# Editing a minibinder against hemerythrin

The target is hemerythrin from Pseudomonadota.

Target sequence: MKPSENPAPIWSDSLLLGHAAIDGEHEQLAELIERMRRAAAPEMAQALDAVLQHAASHFAAENELMRATAFPPRDCHISEHEAVLSTLRGVRARLERGEFKVARRVADELAAWFPPHVQHLDSALTHWLCKLQHGAKPVVLRVGRKSEAALAC

Starting binder: MSRLEEIRERLDNLARDVLHHVRLQDVADDGDTPKDERFREALRRFEAQLPSFAYQVLDEDPDGEIDRDELMKLLSEMREKFIKRFREL

Here is the predicted structure of the unmutated complex.
């Protein structure tokens, strides 16, 4: 099996969400995933460790933002973060036993996973954060005297 | 781009996120989980996010520009597209 000599880059401006800290973390993570995708066998453990360390830190910061602001879909988002980290840690253990191919495969799957994760889950989070920062009033889930709010068709 | 076209793109990203997330988890798995079981898990994850997605879209539309029947129809269409896409793998 041979890697693509010029794989499409993960990072593009279409992944910018407009939140400077999150965008910076996302660009760094994308660079680390790309480095891992191209890593040779002797460098794979270091490359995976860099991805894992950055992802763990970045996900923890996002999870805290979600909890602190009571972001409504936070449970699904946090669960996805936890599952990704669990997968990476499992692959790291297999790499330590010499399973280089599984580490390369997880790098490719991370690269495929990251853009839609940013464009769906993180986009929803940054929209929520922006709404709170600019004083937009959240929709009250139970509006006053009508129990048949906008949810009734 | 219209509001419904934007919402369709966001929903497609949700579907791709779910699909790739399941594939990512499969890398660390022992490799013996049947394809049908993976499909059911993926579909369950996609469907579980639809109510929250719908509420968020409506919360972002305080002026009521989005037709709620059109939104529900779009969610149903994307569910069918997700099922078809997975079976073609």
């Amino acid at each position: 099996m041979k890697p693509s000599e010029n794989p499409a880059p993960i990072w593009s401006d279409s992944l910018l969400l407009g939140h400077a800290a999150i965008d910076g973390e996302h660009e760094q993570l994308a660079e680390l995933i790309e480095r891992m995708r191209r890593a040779a066998a002797p460098e794979m453990a270091q490359a995976l460790d860099a991805v894992l360390q950055h992802a763990a830190s970045h996900f923890a910061a996002e999870n805290e933002l979600m909890r602190a602001t009571a972001f409504p879909p936070r449970d699904c988002h946090i669960s996805e973060h936890e599952a990704v980290l669990s997968t990476l840690r499992g692959v790291r253990a297999r790499l330590e036993r010499g399973e280089f191919k599984v580490a390369r495969r997880v790098a490719d799957e991370l690269a495929a996973w990251f853009p839609p994760h940013v464009q769906h889950l993180d986009s929803a989070l940054t929209h929520w954060l922006c709404k709170l920062q600019h004083g937009a009033k959240p929709v009250v889930l139970r509006v006053g005297r009508k129990s048949e709010a906008a949810l009734a068709c | 781009m219209s509001r419904l076209e934007e919402i369709r793109e966001r929903l497609d990203n949700l579907a791709r996120d779910v699909l790739h997330h399941v594939r990512l988890q499969d890398v660390a798995d022992d490799g013996d989980t049947p394809k049908d079981e993976r499909f059911r898990e993926a579909l369950r994850r996609f469907e579980a996010q639809l109510p929250s997605f719908a509420y968020q879209v409506l919360d972002e539309d305080p002026d009521g520009e989005i037709d709620r029947d059109e939104l529900m129809k779009l969610l149903s269409e994307m569910r069918e597209k997700f099922i078809k896409r997975f079976r073609e793998l």

All structures and binding outcomes here are predictions, with no experimental measurements behind them.

## 1. D17I/Y55Q/E60K

Honestly, the D17I/Y55Q/E60K mutant looks like a step backward in predicted binding. In the starting binder, D17 hydrogen-bonds to target W113, E60 hydrogen-bonds to target H127, and Y55 has no consistent partner. Isoleucine cannot replace the first bond, and lysine reverses the charge at the second. Either could matter, but the mutant's placement is too uncertain to tell.

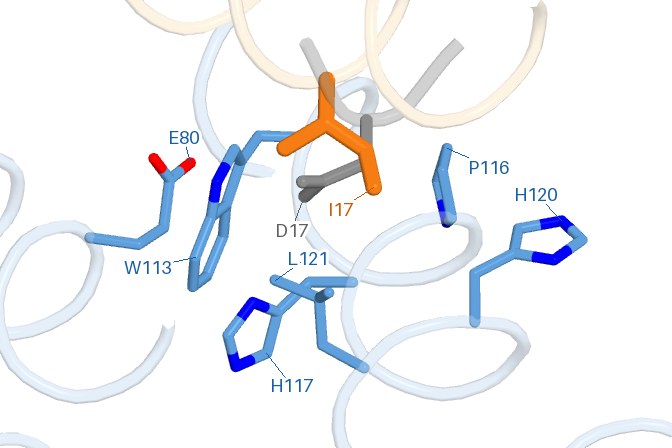
D17I near target E80, W113 and P116, with the old side chain gray, the new one orange and target residues blue. In every panel, a dashed line is a polar contact in that particular model; the discussion ignores those that don't recur across predictions.

## 2. H20S/H21R/R68Q

Once H20S/H21R/R68Q is introduced, the binder is predicted to hold more weakly. Both histidines, on helix 1, lie against target W113. Serine keeps that contact and hydrogen-bonds to the target's A112 backbone, while arginine leaves W113 and forms a salt bridge with target E80. Position 68 stays off the interface. The new polar bonds may not repay the loss of the rings.

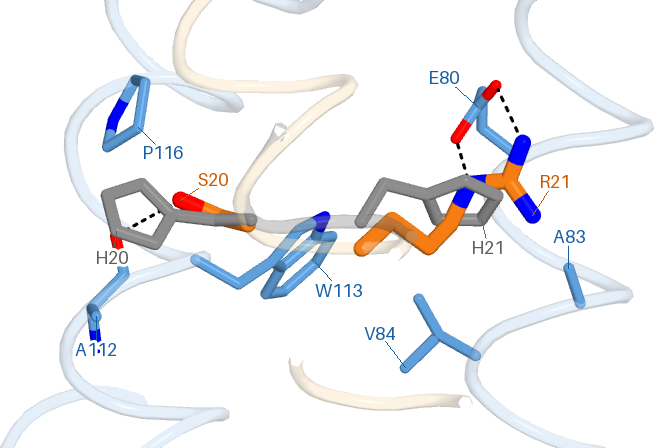
H20S and H21R beside target E80, A83, A112 and W113.

## 3. R23K/Q49R/R68Y

R23K/Q49R/R68Y sends predicted binding far below that of the starting design. Originally, R23 rests against target E109, while Q49 on helix 2 touches target C76 and hydrogen-bonds to target H120. A longer, charged arginine might fit poorly there, but the mutant cannot be placed reliably, so the cause stays open.

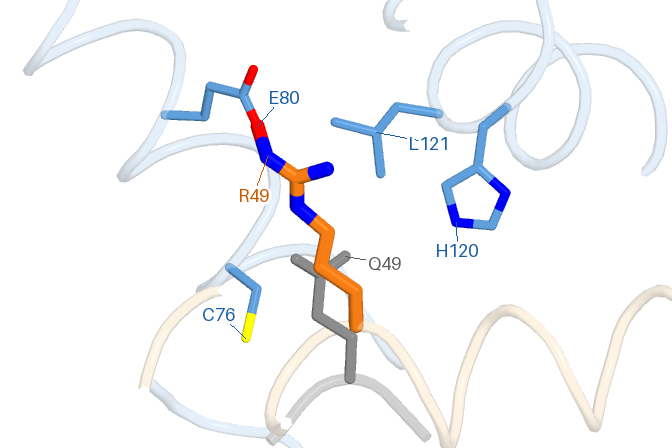
Q49R among target C76, E80, H120 and L121.

## 4. A28I

A28I likely makes the binder tighter, and it is carried forward. On helix 1, alanine reaches only target T87, whereas isoleucine meets target G90, V91 and R94. A backbone hydrogen bond to R94 shifts from binder V27 to I28, and binder E60 gains one to target K137. The edit clearly drives the predicted gain, but whether through greasy contact or these small rearrangements is uncertain.

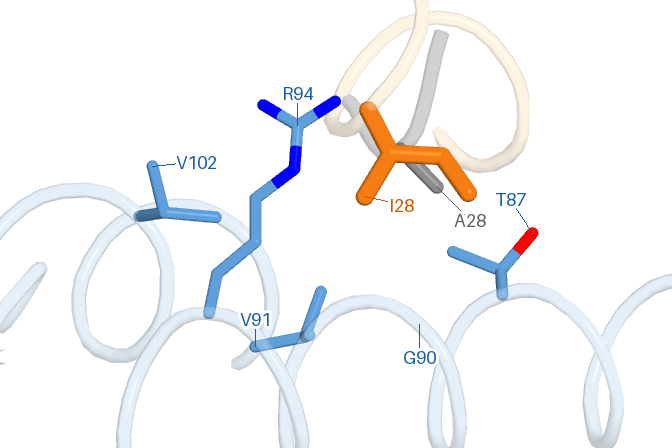
A28I facing target T87, G90, V91 and R94.

## 5. Q25V/Q49F

Q25V/Q49F is a probable wash against the target, so the A28I design stays. Valine touches target A83 just as glutamine does. Phenylalanine extends position 49 from target C76 to P73, H77 and L121 as well, while binder E60 slips off target H127. A broader footprint need not improve the prediction.

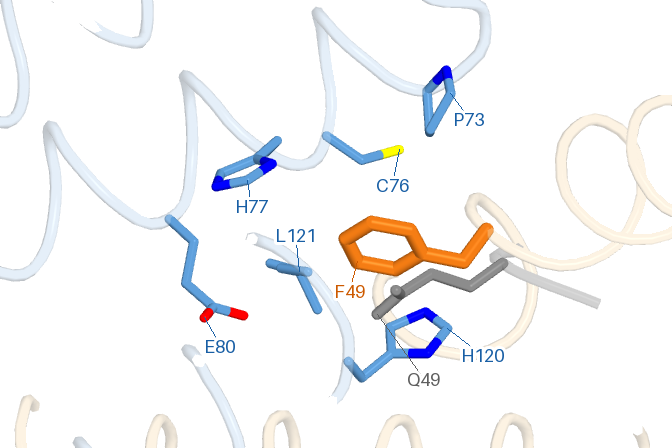
Q49F with target P73, C76, H77 and L121.

## 6. S52F/Q56M

Predicted binding by S52F/Q56M surpasses that of the best design so far, and both edits are kept. On helix 2, serine touches only target P73; phenylalanine spreads across target F71, P72, P73, A124 and W128. Methionine turns a glancing contact with target A124 into a fuller one that includes H127. Binder R10 and D17 also gain hydrogen bonds to target H120 and H117, respectively. Covering the aromatic and proline-rich patch plausibly helps, though the two edits cannot be separated.

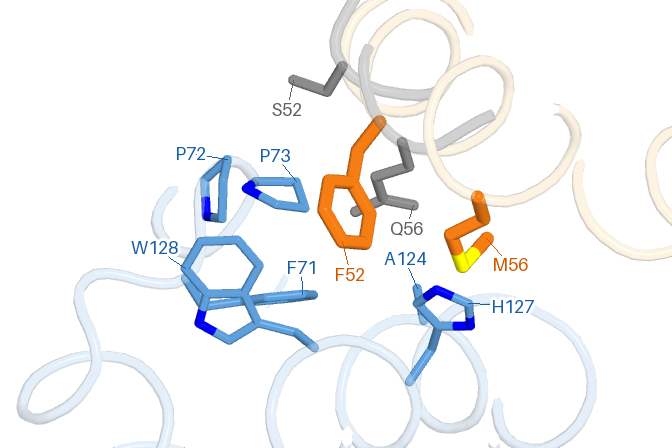
S52F and Q56M against target F71, P72, P73, A124, H127 and W128.

## 7. F53H/Y55F

Frankly, F53H/Y55F looks like a setback in modelled binding. Binder F53 sits against target H120, which the smaller, more polar histidine only grazes. Removing the hydroxyl of binder Y55 ends a faint contact with target K131. Looser contact at H120 is a reasonable suspect, though neither edit is isolated.

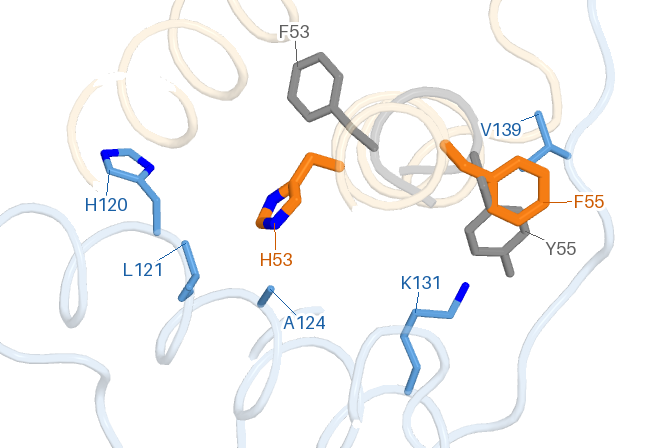
F53H and Y55F near target H120, L121, A124 and K131.

## 8. H20R/D30H

With H20R/D30H in place, the binder is expected to be weaker. Arginine preserves the histidine's contacts with target A112 and W113. In the loop after helix 1, however, histidine cannot sustain the salt bridge from binder D30 to target R94. That lost charge pair may explain the decline, although binder D17 also loses its bond to target H117.

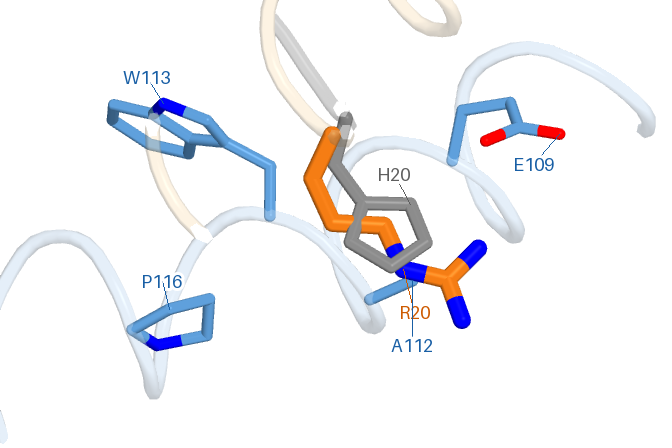
H20R beside target E109, A112, W113 and P116.

## 9. H21Q

H21Q on the binder takes predicted binding down from the best design so far. Histidine touches both target E80 and W113, but glutamine keeps only E80. The arginine in mutant 2 also leaves W113, suggesting that a compact, flat ring suits this spot better than a flexible polar chain.

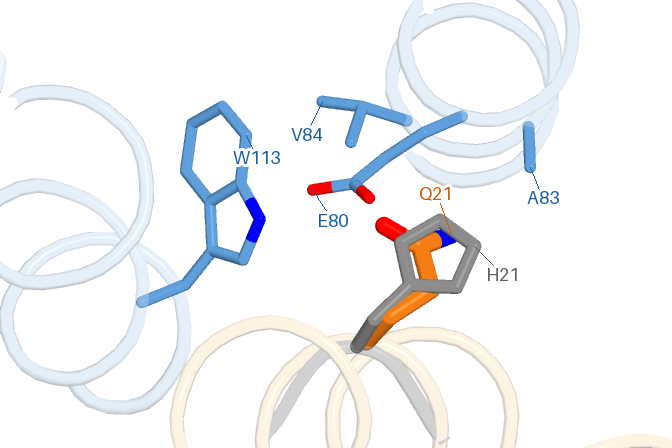
H21Q near target E80, A83, V84 and W113.

## 10. A48I/F53W

A48I/F53W probably loosens the binder's hold. Both helix 2 side chains grow without finding new partners: position 48 still just brushes target C76, and position 53 still meets target H120. Meanwhile, the hydrogen bonds from binder R10 and D17 to target H120 and H117 disappear, so the added bulk may disturb the neighboring helix's fit.

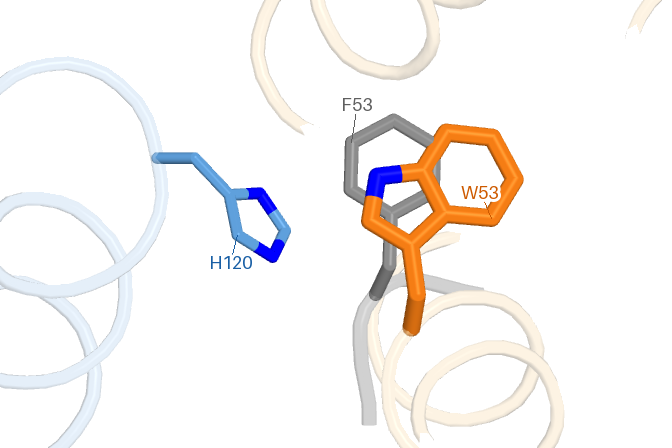
F53W next to target H120.

## 11. L14Y/M56Q/D59S

For L14Y/M56Q/D59S, the prediction is a large impairment. Tyrosine keeps leucine's contact with target H120. Returning position 56 to glutamine gives up target H127, and serine replaces D59's bond to H127 and salt bridge to target K131 with a hydrogen bond to K131. Binder F52 also loses target F71. Helix 2 seems to lose much of its grip, though tyrosine could contribute to the drop.

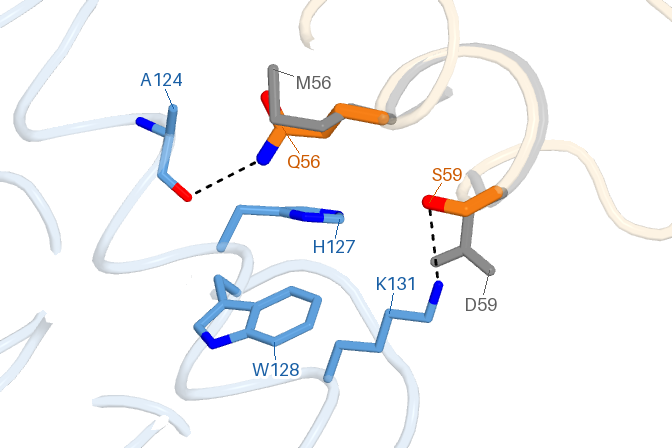
M56Q and D59S near target A124, H127, W128 and K131, with the old binder laid onto the new pose.

## 12. L24H

Computed binding by L24H trails far behind the best design so far. This helix 1 leucine nestles among target V84, T87, E109, L110 and W113; histidine retains only V84 and L110. Binder D17 also loses its hydrogen bonds to target W113 and H117. A flat, polar ring apparently fits this largely hydrophobic pocket poorly, with effects further along the helix.

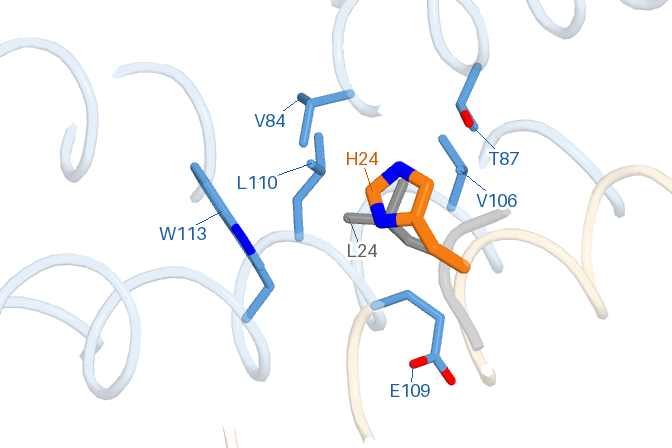
L24H surrounded by target V84, T87, E109, L110 and W113.

## 13. L14F/Y55E

The L14F/Y55E mutant looks like a step down in expected affinity. Phenylalanine touches target H120 as leucine does, but binder F53 loses its own contact there, perhaps through crowding. Glutamate at 55 finds no lasting partner, despite tyrosine's proximity to positively charged target K131. Either edit could be responsible.

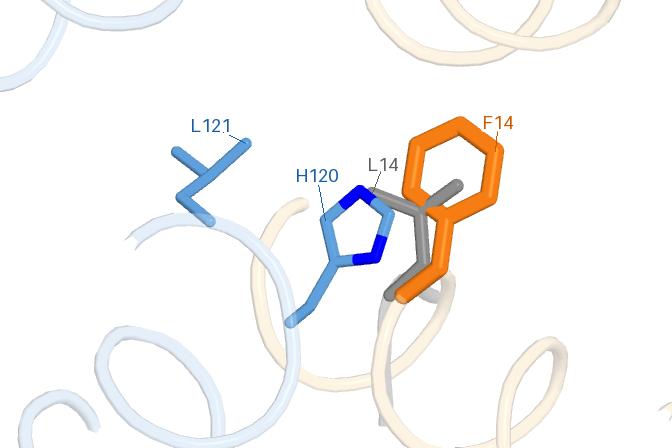
L14F beside target H120 and L121.

## 14. D17E/Q25V/M78A

Once D17E/Q25V/M78A is introduced, the modelled binder becomes tighter, and all three edits are carried forward. Glutamate keeps aspartate's hydrogen bonds to target W113 and H117 and also reaches target L121, although it remains near the like charge of target E80. Valine still touches target A83, and position 78 stays away from the interface. Glutamate's extra length is a plausible benefit, but it is not tested alone.

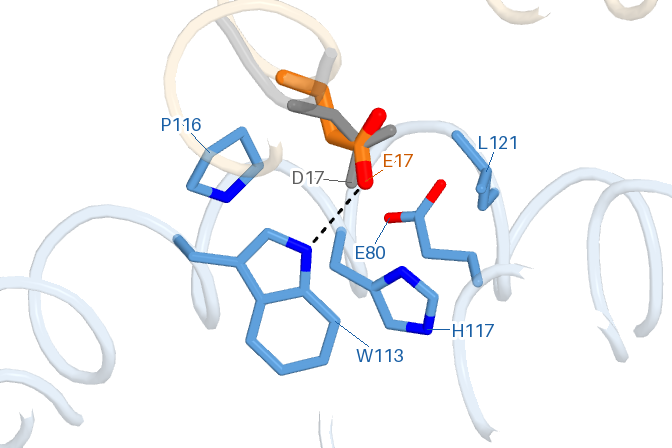
D17E among target E80, W113, P116, H117 and L121.

## 15. I28G/R45Q

I28G/R45Q leaves predicted binding level with the best design so far, and is not kept. Glycine gives up isoleucine's contacts, only skimming target T87 and R94. Glutamine at 45 retains target C76 but loses arginine's hydrogen bond to target S79. The contacts do not explain why this costs so little, and they caution against crediting mutant 4 to bulk alone.

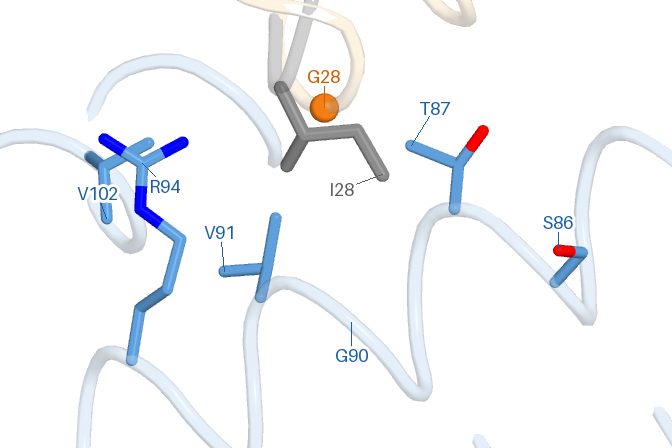
I28G facing target T87, G90, V91 and R94.

## 16. L24Y/F52L

L24Y/F52L likely makes the binder much looser. Tyrosine hydrogen-bonds to the target's V84 backbone and touches T87 and V106, but loses target W113, as histidine does in mutant 12. Leucine at 52 keeps only target P73 from phenylalanine's broad patch. Each helix gives up contact with aromatic target residues, so both edits may contribute.

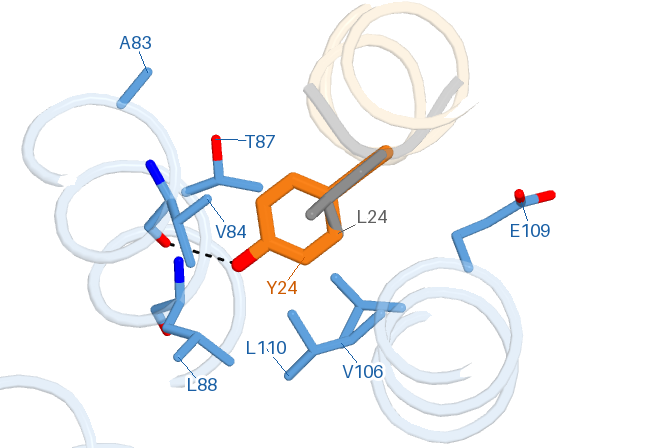
L24Y among target V84, T87, V106, E109 and L110.

## 17. N13G/L14I

N13G/L14I is a probable improvement in binding, and both edits are kept. On helix 1, glycine largely surrenders asparagine's contact with target H120, while isoleucine settles against H120 where leucine only brushes it. Removing one side chain may make room for its branched neighbor, though the edits are not tested separately.

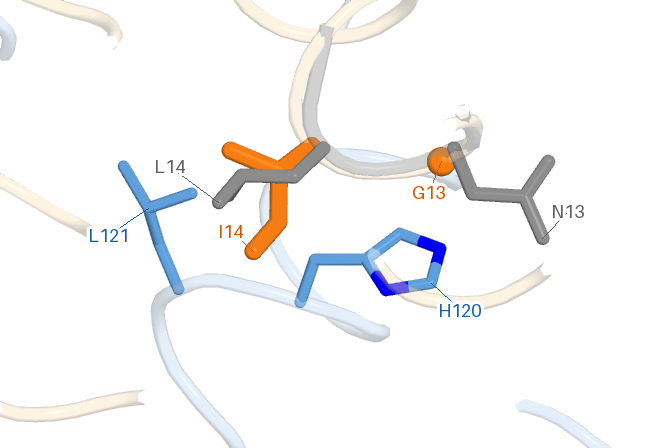
N13G and L14I beside target H120 and L121.

## The final design

The best design overall is mutant 17, carrying N13G/L14I/D17E/Q25V/A28I/S52F/Q56M/M78A. It is predicted to bind far better than the start, with a confidently modelled interface.

Final binder: MSRLEEIRERLDGIAREVLHHVRLVDVIDDGDTPKDERFREALRRFEAQLPFFAYMVLDEDPDGEIDRDELMKLLSEAREKFIKRFREL

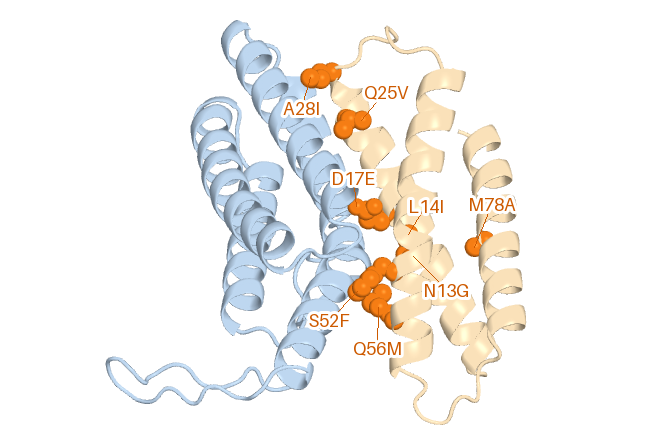
The whole final complex, with the target pale blue, the binder pale orange and side chains that differ from the start as orange spheres.

## What this target wants

On binder helix 1, the predictions favor leucine at 24, in the pocket formed by target V84, L110 and W113, and histidine at 21, against W113. These have the clearest support from single edits. Isoleucine at 28 beats alanine, although glycine is tolerated alongside R45Q. Combined edits favor glutamate at 17, bonding to target W113 and H117, and glycine at 13 with isoleucine at 14, near target H120.

On helix 2, they favor phenylalanine at 52 across target F71, P72, P73 and W128, methionine at 56 against target A124 and H127, and retaining phenylalanine at 53. Aspartates at binder 30 and 59 appear worth keeping opposite target R94 and K131.

The predictions discourage polar rings at binder 24, flexible polar chains at 21, aromatics at 14 and removal of those acids, although much of this evidence comes from combined edits. Above all, they disfavor giving up snug contact with the target's aromatic residues, even in exchange for a new hydrogen bond or salt bridge.